This site asks an antibody to cover exposed leucine, methionine and tryptophan side chains while also accommodating the acidic and basic groups around them. The binder has to match a nonpolar surface without leaving nearby charges stranded or repelled. The target is a DNA alkylation repair protein from Bacillaceae, possibly a single domain of it, and the binder is an antibody Fv.

Target sequence: MNSYIQELVNVYSKHTDVEYAEWSKKYLRNQFEFLGIRSPIRRTLTKQFMKEHGLPTESNRKDIILMLWDLPEREYQKAALDILEKEKKNLCAEDMPWLVNLIVSK

Starting Fv: VH: QVQLVQSGAEVKKPGASVKVSCETSGYNSVALFFSWVRQAPGHGLEWMGWIDRLREKTNYAQKLQGRVTMTTDTSTSTAYMELRSLRSDDTAVYYCARRQPGRRYLGYWGQGTLVTVSS VL: DIQMTQSPSSVSASVGDRVTITCRASQGISSYLAWFQHKPGKAPKLLIYAAINLQSGVPSRFSGSGSGTDFTLTISSLQPEDFATYYCQQTYSSRWTFGQGTRLEIK

The predicted pose of the binder on its target:
């Protein structure tokens, strides 16, 4: 199992809010599952996580993003996007097919 | 696009075991969660269970407890379902399936694997 | 486990007809309900998720409604490709269950 993903899941799991998760789910017509982490808090947690653990390496970046995308809770897809934003200069033409497929799968 | 390709049809005798494989390919070939569903001739869809690799959990249908094992091999992006102590009423088409991103519903399915149990 | 009961067990209809299929859960499942279409020799196809949301690529003649224990799938104007068996599935509990199925046949 990838320890980078496990640590991010551990960080997010400590900040869940069941009532906010249910509200978020209803607000979006039950299209997505949620942990219930408000956006400013989630962004702060992700920024701190990347500061402490760094960004994915070239060799594991794709796998980490795909693993986050596979998780049911929407906050993990948002975390994947935050990581990709920090990584955008390091992406190359080989990444475009899987990145395009990721975006359209939403 | 996500594609799930399952192993080929199998013929087994009662009492034997079968292990069906399910390989994921496409843009999201790294899969942490699989579910298995079967359909016996003349019957409806029957949920068999799911495996969650990230959380290291499995959950099986009550009637299959003790006879089924679901595993994954992340290095090959392959899921496995093993059913033991086969009976004739285990004759069915077996499907693997995956969730859509951010949801808990099975949007991606394998082509199915026919398992025939006969003496 | 949560029992899912579909009605009717089968329905005979003509192209152009409106068809309604119901699914009842033995306990409240909120909106954790999916509808599938299944044709012989093919994998099941997700039509509706979370009771009301149309899956990408599914024609708009399909719609879902309901929450709690009572759910409905509606096909507003049947097409030849819609003759199939339809299943509801709950994903509310840790052990998922399907309804017994509703066969939609040509009249």
């Amino acid at each position: 199992m990838n320890s980078y993903i496990q640590e991010l899941v551990n960080v997010y799991s400590k900040h869940t809010d069941v009532e906010y998760a249910e509200w978020s789910k209803k607000y979006l017509r039950n299209q997505f599952e949620f942990l219930g982490i408000r956006s400013p808090i989630r962004r702060t947690l992700t920024k701190q996580f990347m500061k402490e653990h760094g960004l994915p390496t070239e060799s594991n970046r794709k796998d980490i993003i795909l693993m986050l995308w596979d998780l049911p809770e929407r906050e993990y897809q948002k975390a994947a996007l935050d990581i990709l934003e920090k990584e955008k200069k390091n992406l190359c033409a080989e990444d475009m097919p899987w990145l395009v497929n990721l975006i359209v799968s939403k | 696009q996500v594609q799930l390709v399952q192993s080929g049809a199998e013929v087994k005798k009662p009492g034997a075991s079968v292990k069906v494989s399910c390989e994921t390919s496409g843009y999201n070939s790294v899969a942490l969660f699989f579910s298995w569903v079967r359909q016996a001739p003349g019957h409806g869809l029957e949920w068999m269970g799911w495996i969650d690799r990230l959380r290291e959990k499995t959950n099986y249908a009550q009637k299959l407890q003790g006879r089924v094992t679901m595993t994954t091999d992340t290095s090959t992006s392959t899921a496995y379902m093993e059913l033991r102590s086969l009976r004739s009423d285990d004759t069915a088409v077996y499907y693997c399936a995956r969730r859509q991103p951010g949801r808990r519903y099975l949007g991606y399915w394998g082509q199915g694997t026919l398992v025939t149990v006969s003496s | 486990d949560i029992q899912m009961t579909q009605s009717p067990s089968s329905v005979s209809a003509s192209v152009g007809d409106r068809v309604t299929i119901t699914c009842r859960a033995s306990q409240g499942i909120s909106s954790y309900l999916a509808w599938f279409q299944h044709k012989p020799g093919k994998a099941p196809k997700l039509l509706i998720y979370a009771a009301i949301n149309l899956q990408s690529g599914v024609p708009s003649r399909f719609s879902g409604s309901g929450s709690g224990t009572d759910f409905t799938l509606t096909i507003s104007s049947l097409q030849p490709e819609d003759f199939a068996t339809y299943y509801c599935q709950q994903t509310y509990s840790s052990r998922w269950t399907f309804g017994q199925g509703t066969r939609l046949e040509i009249k």

All structures and changes in binding here are computed, not measured. Binder residues are labelled heavy or light and numbered sequentially along each chain, without an antibody numbering scheme. Each candidate makes one replacement in the parent, the best design so far.

## Candidate 1: heavy Arg104 to Lys

Heavy Arg104 to Lys appears to improve predicted binding, and the candidate becomes the parent. In CDR-H3, the arginine lies against target Glu33 and forms a salt bridge with it. Lysine keeps the charge and the packing but loses the bridge, so the contacts do not explain the gain.

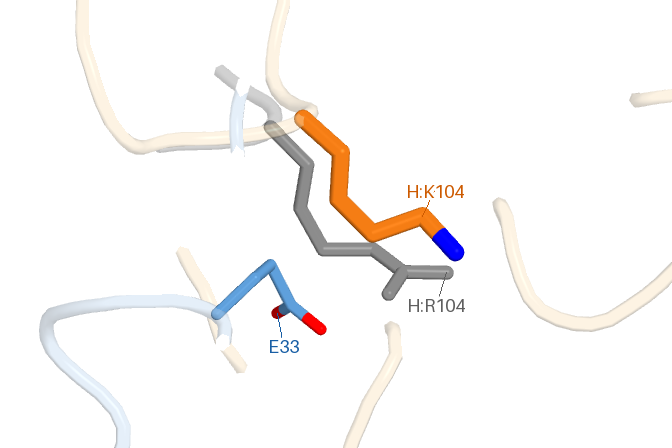
Heavy Arg104 (gray) to Lys (orange), with target Glu33 in blue. Here and below, any dashes link polar atoms that lie close in one sampled model; a bond that most other predictions lack is treated as absent in the text.

## Candidate 2: heavy Arg103 to Gly

The bottom line on heavy Arg103 to Gly is poorer predicted binding, so the parent stays. This CDR-H3 arginine hydrogen-bonds to the backbone of target Gln31, whereas glycine only grazes target Pro72. The lost bond and a looser loop probably outweigh the contacts gained elsewhere.

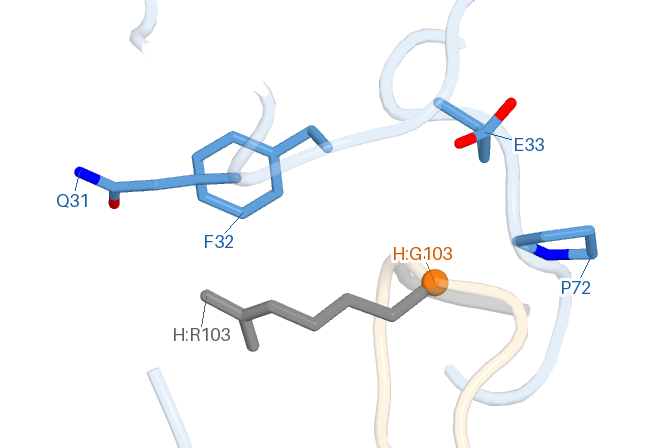
Heavy Arg103 to Gly, with target Gln31, Phe32, Glu33 and Pro72.

## Candidate 3: heavy Arg99 to Phe

There is reason to expect that heavy Arg99 to Phe makes binding much weaker, and it is dropped. The arginine, also in CDR-H3, rests on target Pro72. With phenylalanine the complex cannot be placed reliably, so there are no new contacts to interpret. A rigid, uncharged ring may be a poor substitute for a long polar side chain.

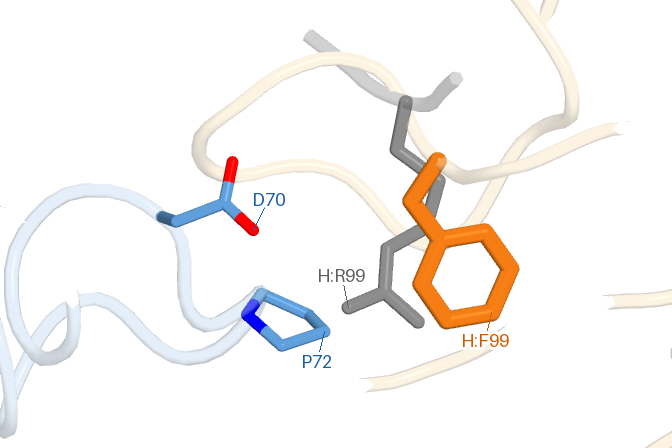
Heavy Arg99 to Phe, with target Asp70 and Pro72.

## Candidate 4: heavy Leu54 to Phe

With heavy Leu54 to Phe, predicted binding deteriorates sharply versus the parent, which is retained. The CDR-H2 leucine sits against target Ile5, Gln6, Val9 and Leu71, a largely aliphatic patch. The candidate yields no dependable pose, but a plausible reading is that the ring is too bulky.

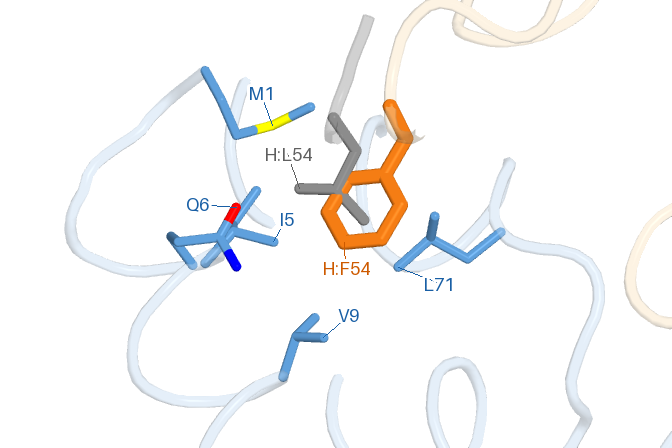
Heavy Leu54 to Phe, with target Met1, Ile5, Gln6, Val9 and Leu71.

## Candidate 5: heavy Asn28 to Phe

For heavy Asn28 to Phe, the computed call on binding is favorable, and the replacement is carried forward. The CDR-H1 asparagine hardly reaches target Leu66. Phenylalanine lies against target Leu66, Trp69, Leu102 and Ser105, so the gain likely comes from burying nonpolar surface that the small amide leaves uncovered.

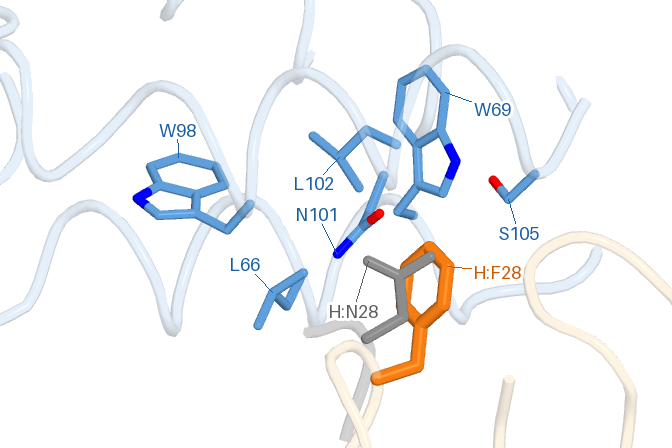
Heavy Asn28 to Phe, with target Leu66, Trp69, Leu102 and Ser105.

## Candidate 6: heavy Leu54 to Phe

Here heavy Leu54 to Phe, made in the new parent, greatly lowers predicted binding and is not kept. Leucine contacts target Met1, Ile5, Gln6, Val9 and Leu71, while phenylalanine again leaves the binding geometry uncertain. Better packing in CDR-H1 does not rescue it.

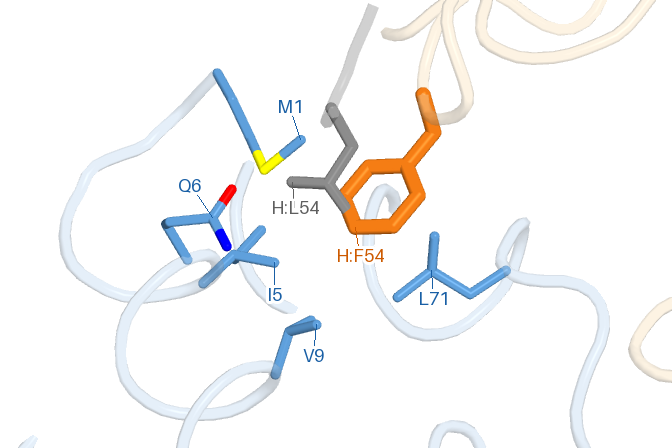
Heavy Leu54 to Phe, beside target Met1, Ile5, Gln6, Val9 and Leu71.

## Candidate 7: heavy Tyr27 to Leu

Heavy Tyr27 to Leu appears to have essentially no effect on predicted binding, so tyrosine stays. Both side chains at this CDR-H1 position rest against target Asn101. This suggests that the contact needs neither an aromatic ring nor a hydroxyl in this parent.

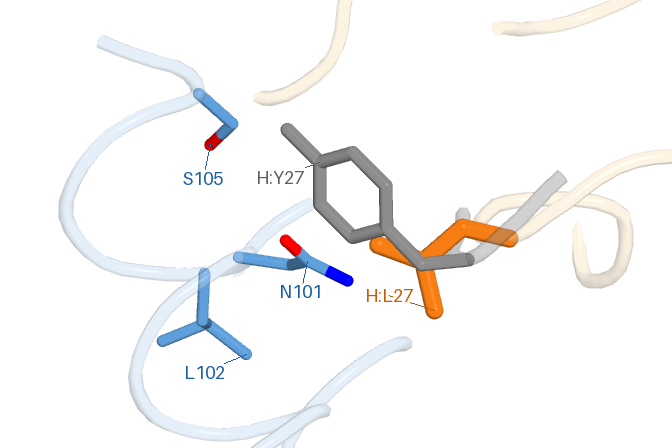
Heavy Tyr27 to Leu, with target Asn101, Leu102 and Ser105.

## Candidate 8: heavy Val30 to Lys

The verdict on heavy Val30 to Lys is improved predicted binding, giving a new parent. The CDR-H1 valine touches target Leu66 and Met67. Lysine keeps the methionine contact and reaches target Asp63 to form a salt bridge, its hydrocarbon stem and charged tip suiting this boundary between nonpolar and acidic surface. The bridge probably helps, though neighbors also shift: heavy Tyr27 gains a hydrogen bond to the backbone of target Trp98, and heavy Leu32 loses its backbone bond to target Asp70.

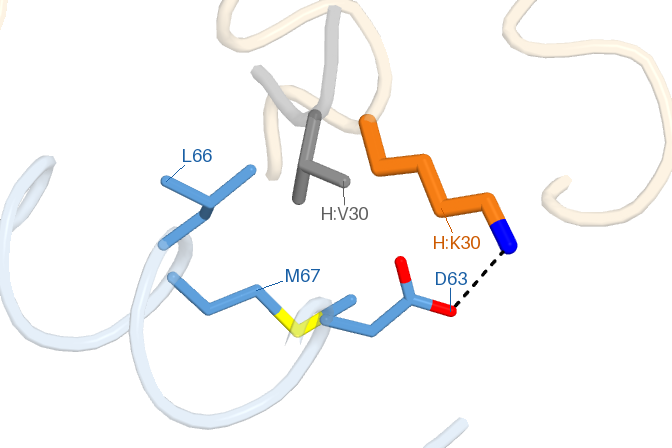
Heavy Val30 to Lys, with target Asp63, Leu66 and Met67.

## Candidate 9: heavy Leu54 to Phe

Heavy Leu54 to Phe is expected to make binding far weaker in this parent too, and leucine remains. Besides packing against the aliphatic patch, leucine now makes a backbone hydrogen bond to target Gln6. No trustworthy arrangement emerges with phenylalanine, so crowding remains only an inference.

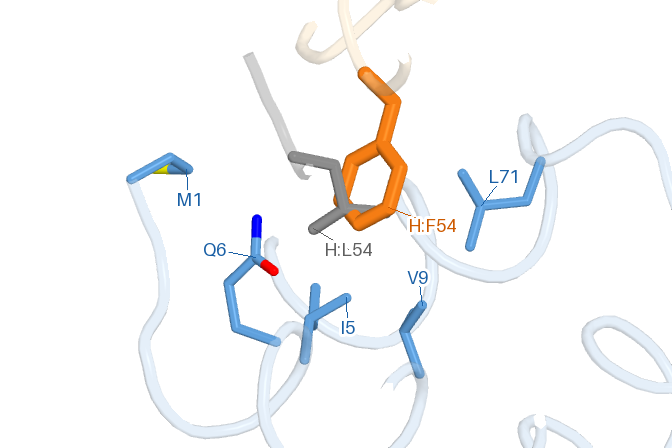
Heavy Leu54 to Phe, shown with target Met1, Ile5, Gln6, Val9 and Leu71.

## Candidate 10: light Ser31 to Gly

With light Ser31 to Gly, modelled binding deteriorates, and the parent stands. The CDR-L1 serine hydrogen-bonds to target Asn30, while glycine makes no lasting contact. Light Ala50 and Asn53 also lose hydrogen bonds to target Asn30 and Arg29, respectively. The serine may steady a polar network whose loss is not repaid by new bonds from light Tyr32 to target Lys25 and Glu33.

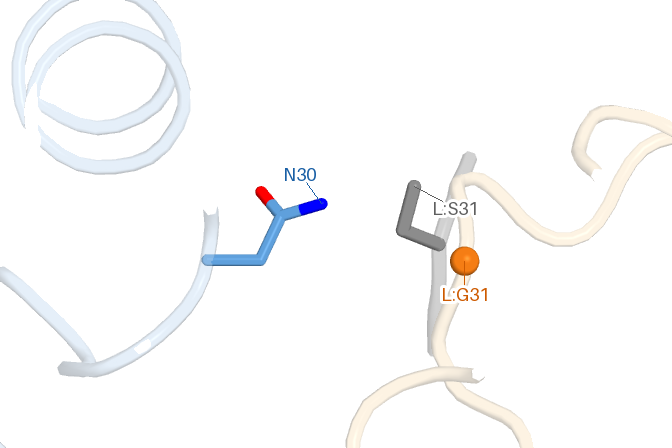
Light Ser31 to Gly, with target Asn30.

## Candidate 11: heavy Phe28 to Tyr

For heavy Phe28 to Tyr, the predicted effect on binding is unfavorable, so phenylalanine is kept. Tyrosine still packs against target Leu66, Trp69 and Leu102, loses contact with target Asp70, and adds a hydrogen bond to target Ser105. That bond may not cover the cost of stripping water from the hydroxyl or shifting the ring.

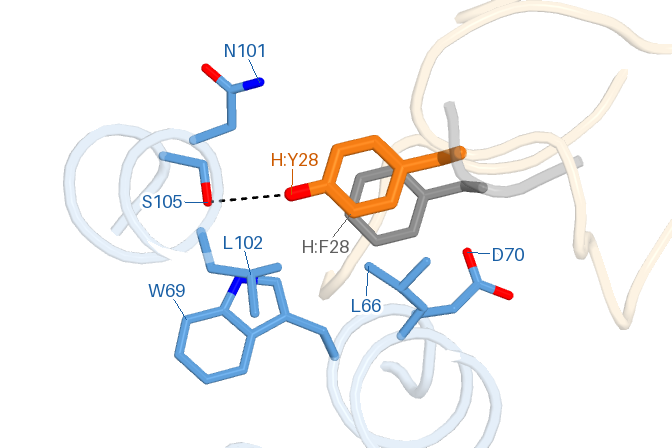
Heavy Phe28 to Tyr, with target Leu66, Trp69, Asp70, Leu102 and Ser105.

## Candidate 12: heavy Arg99 to Lys

Here heavy Arg99 to Lys lowers predicted binding severely and is discarded. Arginine lies against target Pro72, and the lysine candidate has no reliable pose. Since lysine fares badly just as phenylalanine does, positive charge alone seems insufficient. Arginine's reach or its flat guanidinium group may be what matters.

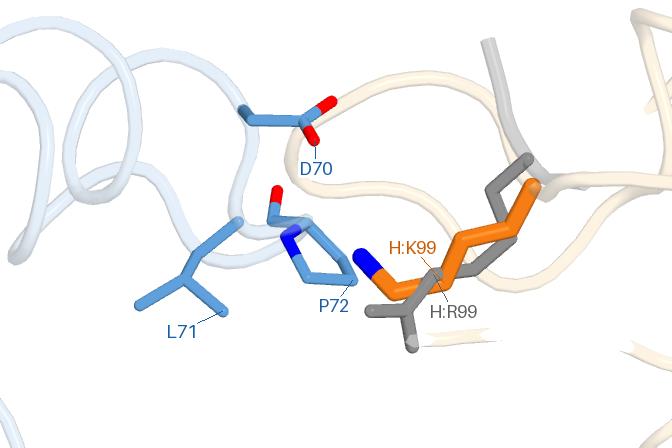
Heavy Arg99 to Lys, overlaid on the parent's pose, with target Asp70, Leu71 and Pro72.

## Candidate 13: heavy Glu56 to Asn

Heavy Glu56 to Asn appears to leave computed binding about the same, and the parent is unchanged. The CDR-H2 glutamate hydrogen-bonds to target Gln6, which the shorter asparagine only brushes. The bond seems to be worth little, perhaps because water can replace it.

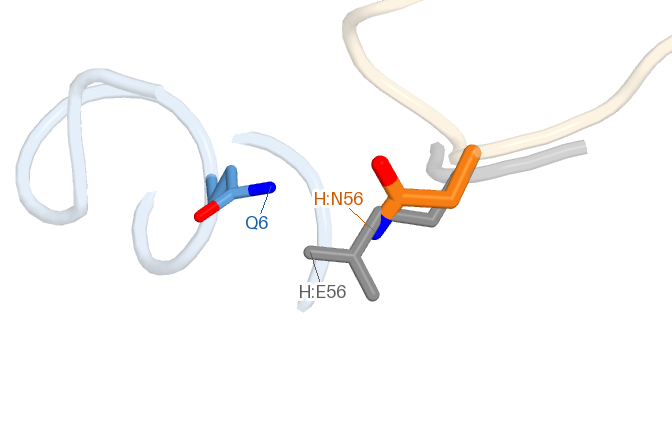
Heavy Glu56 to Asn, with target Gln6.

## Candidate 14: light Tyr32 to Asp

The bottom line on light Tyr32 to Asp is improved predicted binding, and this candidate becomes the parent. The CDR-L1 tyrosine hydrogen-bonds to target Glu22, whereas aspartate forms a salt bridge with target Lys25. Heavy Lys104 also gains a bridge to target Glu33. Like charges draw close too, light Asp32 to target Glu33 and heavy Lys104 to target Lys25, but attraction seems to prevail in this cluster.

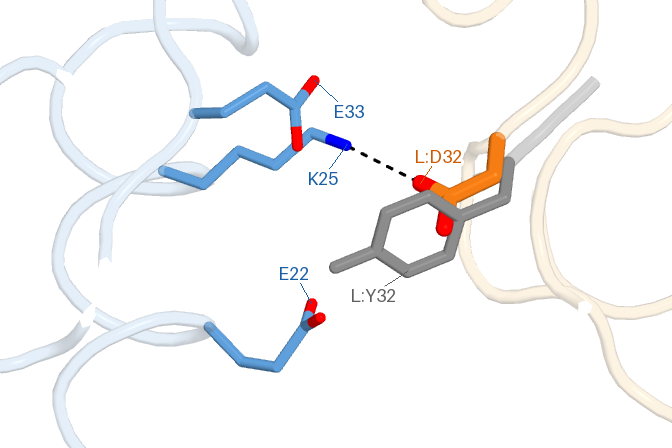
Light Tyr32 to Asp, with target Glu22, Lys25 and Glu33.

## Candidate 15: heavy Leu54 to Pro

There is reason to expect that heavy Leu54 to Pro makes binding neither clearly stronger nor weaker, so leucine stays. Proline gives up target Ile5, Gln6 and Val9 and sits against target Met67 and Leu71. Next door, heavy Arg55 gains contact with target Leu71 and a salt bridge to target Glu73. These gains may offset the losses, suggesting that a compact residue can be accommodated.

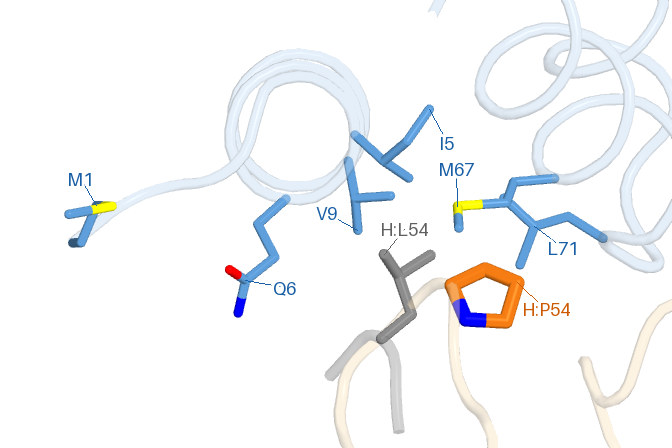
Heavy Leu54 to Pro, with target Ile5, Gln6, Val9, Met67 and Leu71.

## Candidate 16: heavy Leu54 to Phe

With heavy Leu54 to Phe, predicted binding deteriorates versus the parent, though less steeply than before, and the replacement is dropped. This time the contacts can be read. The ring touches target Ile5 and Leu71 but loses leucine's packing against target Gln6 and Val9, along with the backbone hydrogen bond. This fits a side chain too large to settle into the patch.

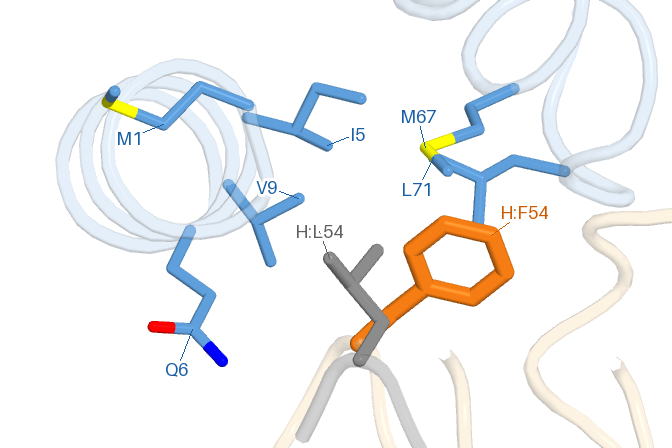
Heavy Leu54 to Phe, with target Ile5, Gln6, Val9, Met67 and Leu71.

## Candidate 17: heavy Pro101 to Gly

For heavy Pro101 to Gly, the computed call on binding is strongly unfavorable, and proline is retained. Both residues make a backbone hydrogen bond to target Lys106. However, heavy Gly102 loses its backbone bond to target Trp69, and heavy Tyr27 loses its packing against target Leu66 and its bond to target Trp98. Other contacts are gained, so the size of the drop is not fully explained. Proline may hold CDR-H3 in a shape suited to binding.

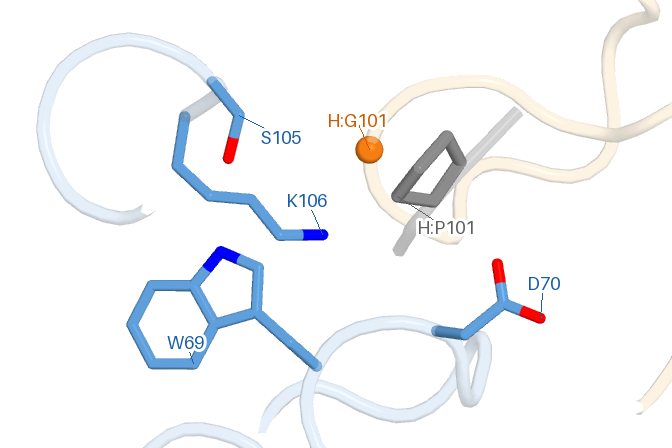
Heavy Pro101 to Gly, with target Trp69, Asp70, Ser105 and Lys106.

## The resulting design

The best design is candidate 14, which carries heavy Asn28 to Phe, heavy Val30 to Lys, heavy Arg104 to Lys and light Tyr32 to Asp. Its predicted binding is far better than that of the starting Fv, and its interface is modelled with confidence.

Final Fv: VH: QVQLVQSGAEVKKPGASVKVSCETSGYFSKALFFSWVRQAPGHGLEWMGWIDRLREKTNYAQKLQGRVTMTTDTSTSTAYMELRSLRSDDTAVYYCARRQPGRKYLGYWGQGTLVTVSS VL: DIQMTQSPSSVSASVGDRVTITCRASQGISSDLAWFQHKPGKAPKLLIYAAINLQSGVPSRFSGSGSGTDFTLTISSLQPEDFATYYCQQTYSSRWTFGQGTRLEIK

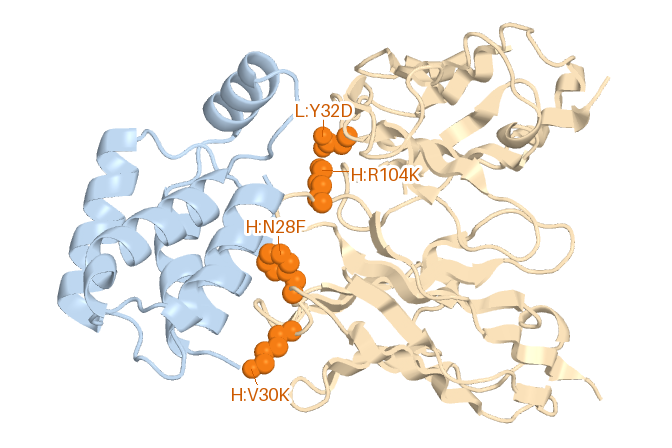
The whole final complex, with the target pale blue, the binder pale orange and side chains that differ from the start as orange spheres.

## What the target wants

The predictions favor nonpolar side chains sized to each hydrophobic patch. Heavy position 28 does best with phenylalanine against target Leu66, Trp69 and Leu102. Heavy position 54 suits leucine or the compact proline near target Leu71.

Around these patches, they favor complementary charges: heavy Lys30 for target Asp63, light Asp32 for target Lys25, and heavy Lys104 for target Glu33. Heavy Arg98 also bridges to target Asp70, although no candidate tests it. Heavy Arg99, Pro101 and Arg103 are worth preserving in CDR-H3, as is the hydroxyl of light Ser31 facing target Asn30. Heavy positions 27 and 56 each tolerate the one replacement tried.

The predictions argue against phenylalanine at heavy 54, an added hydroxyl on the ring at heavy 28, and glycine at heavy 101, heavy 103 or light 31. They also caution against treating lysine and arginine as interchangeable, since the same replacement helps modelled binding at heavy 104 and badly harms it at heavy 99.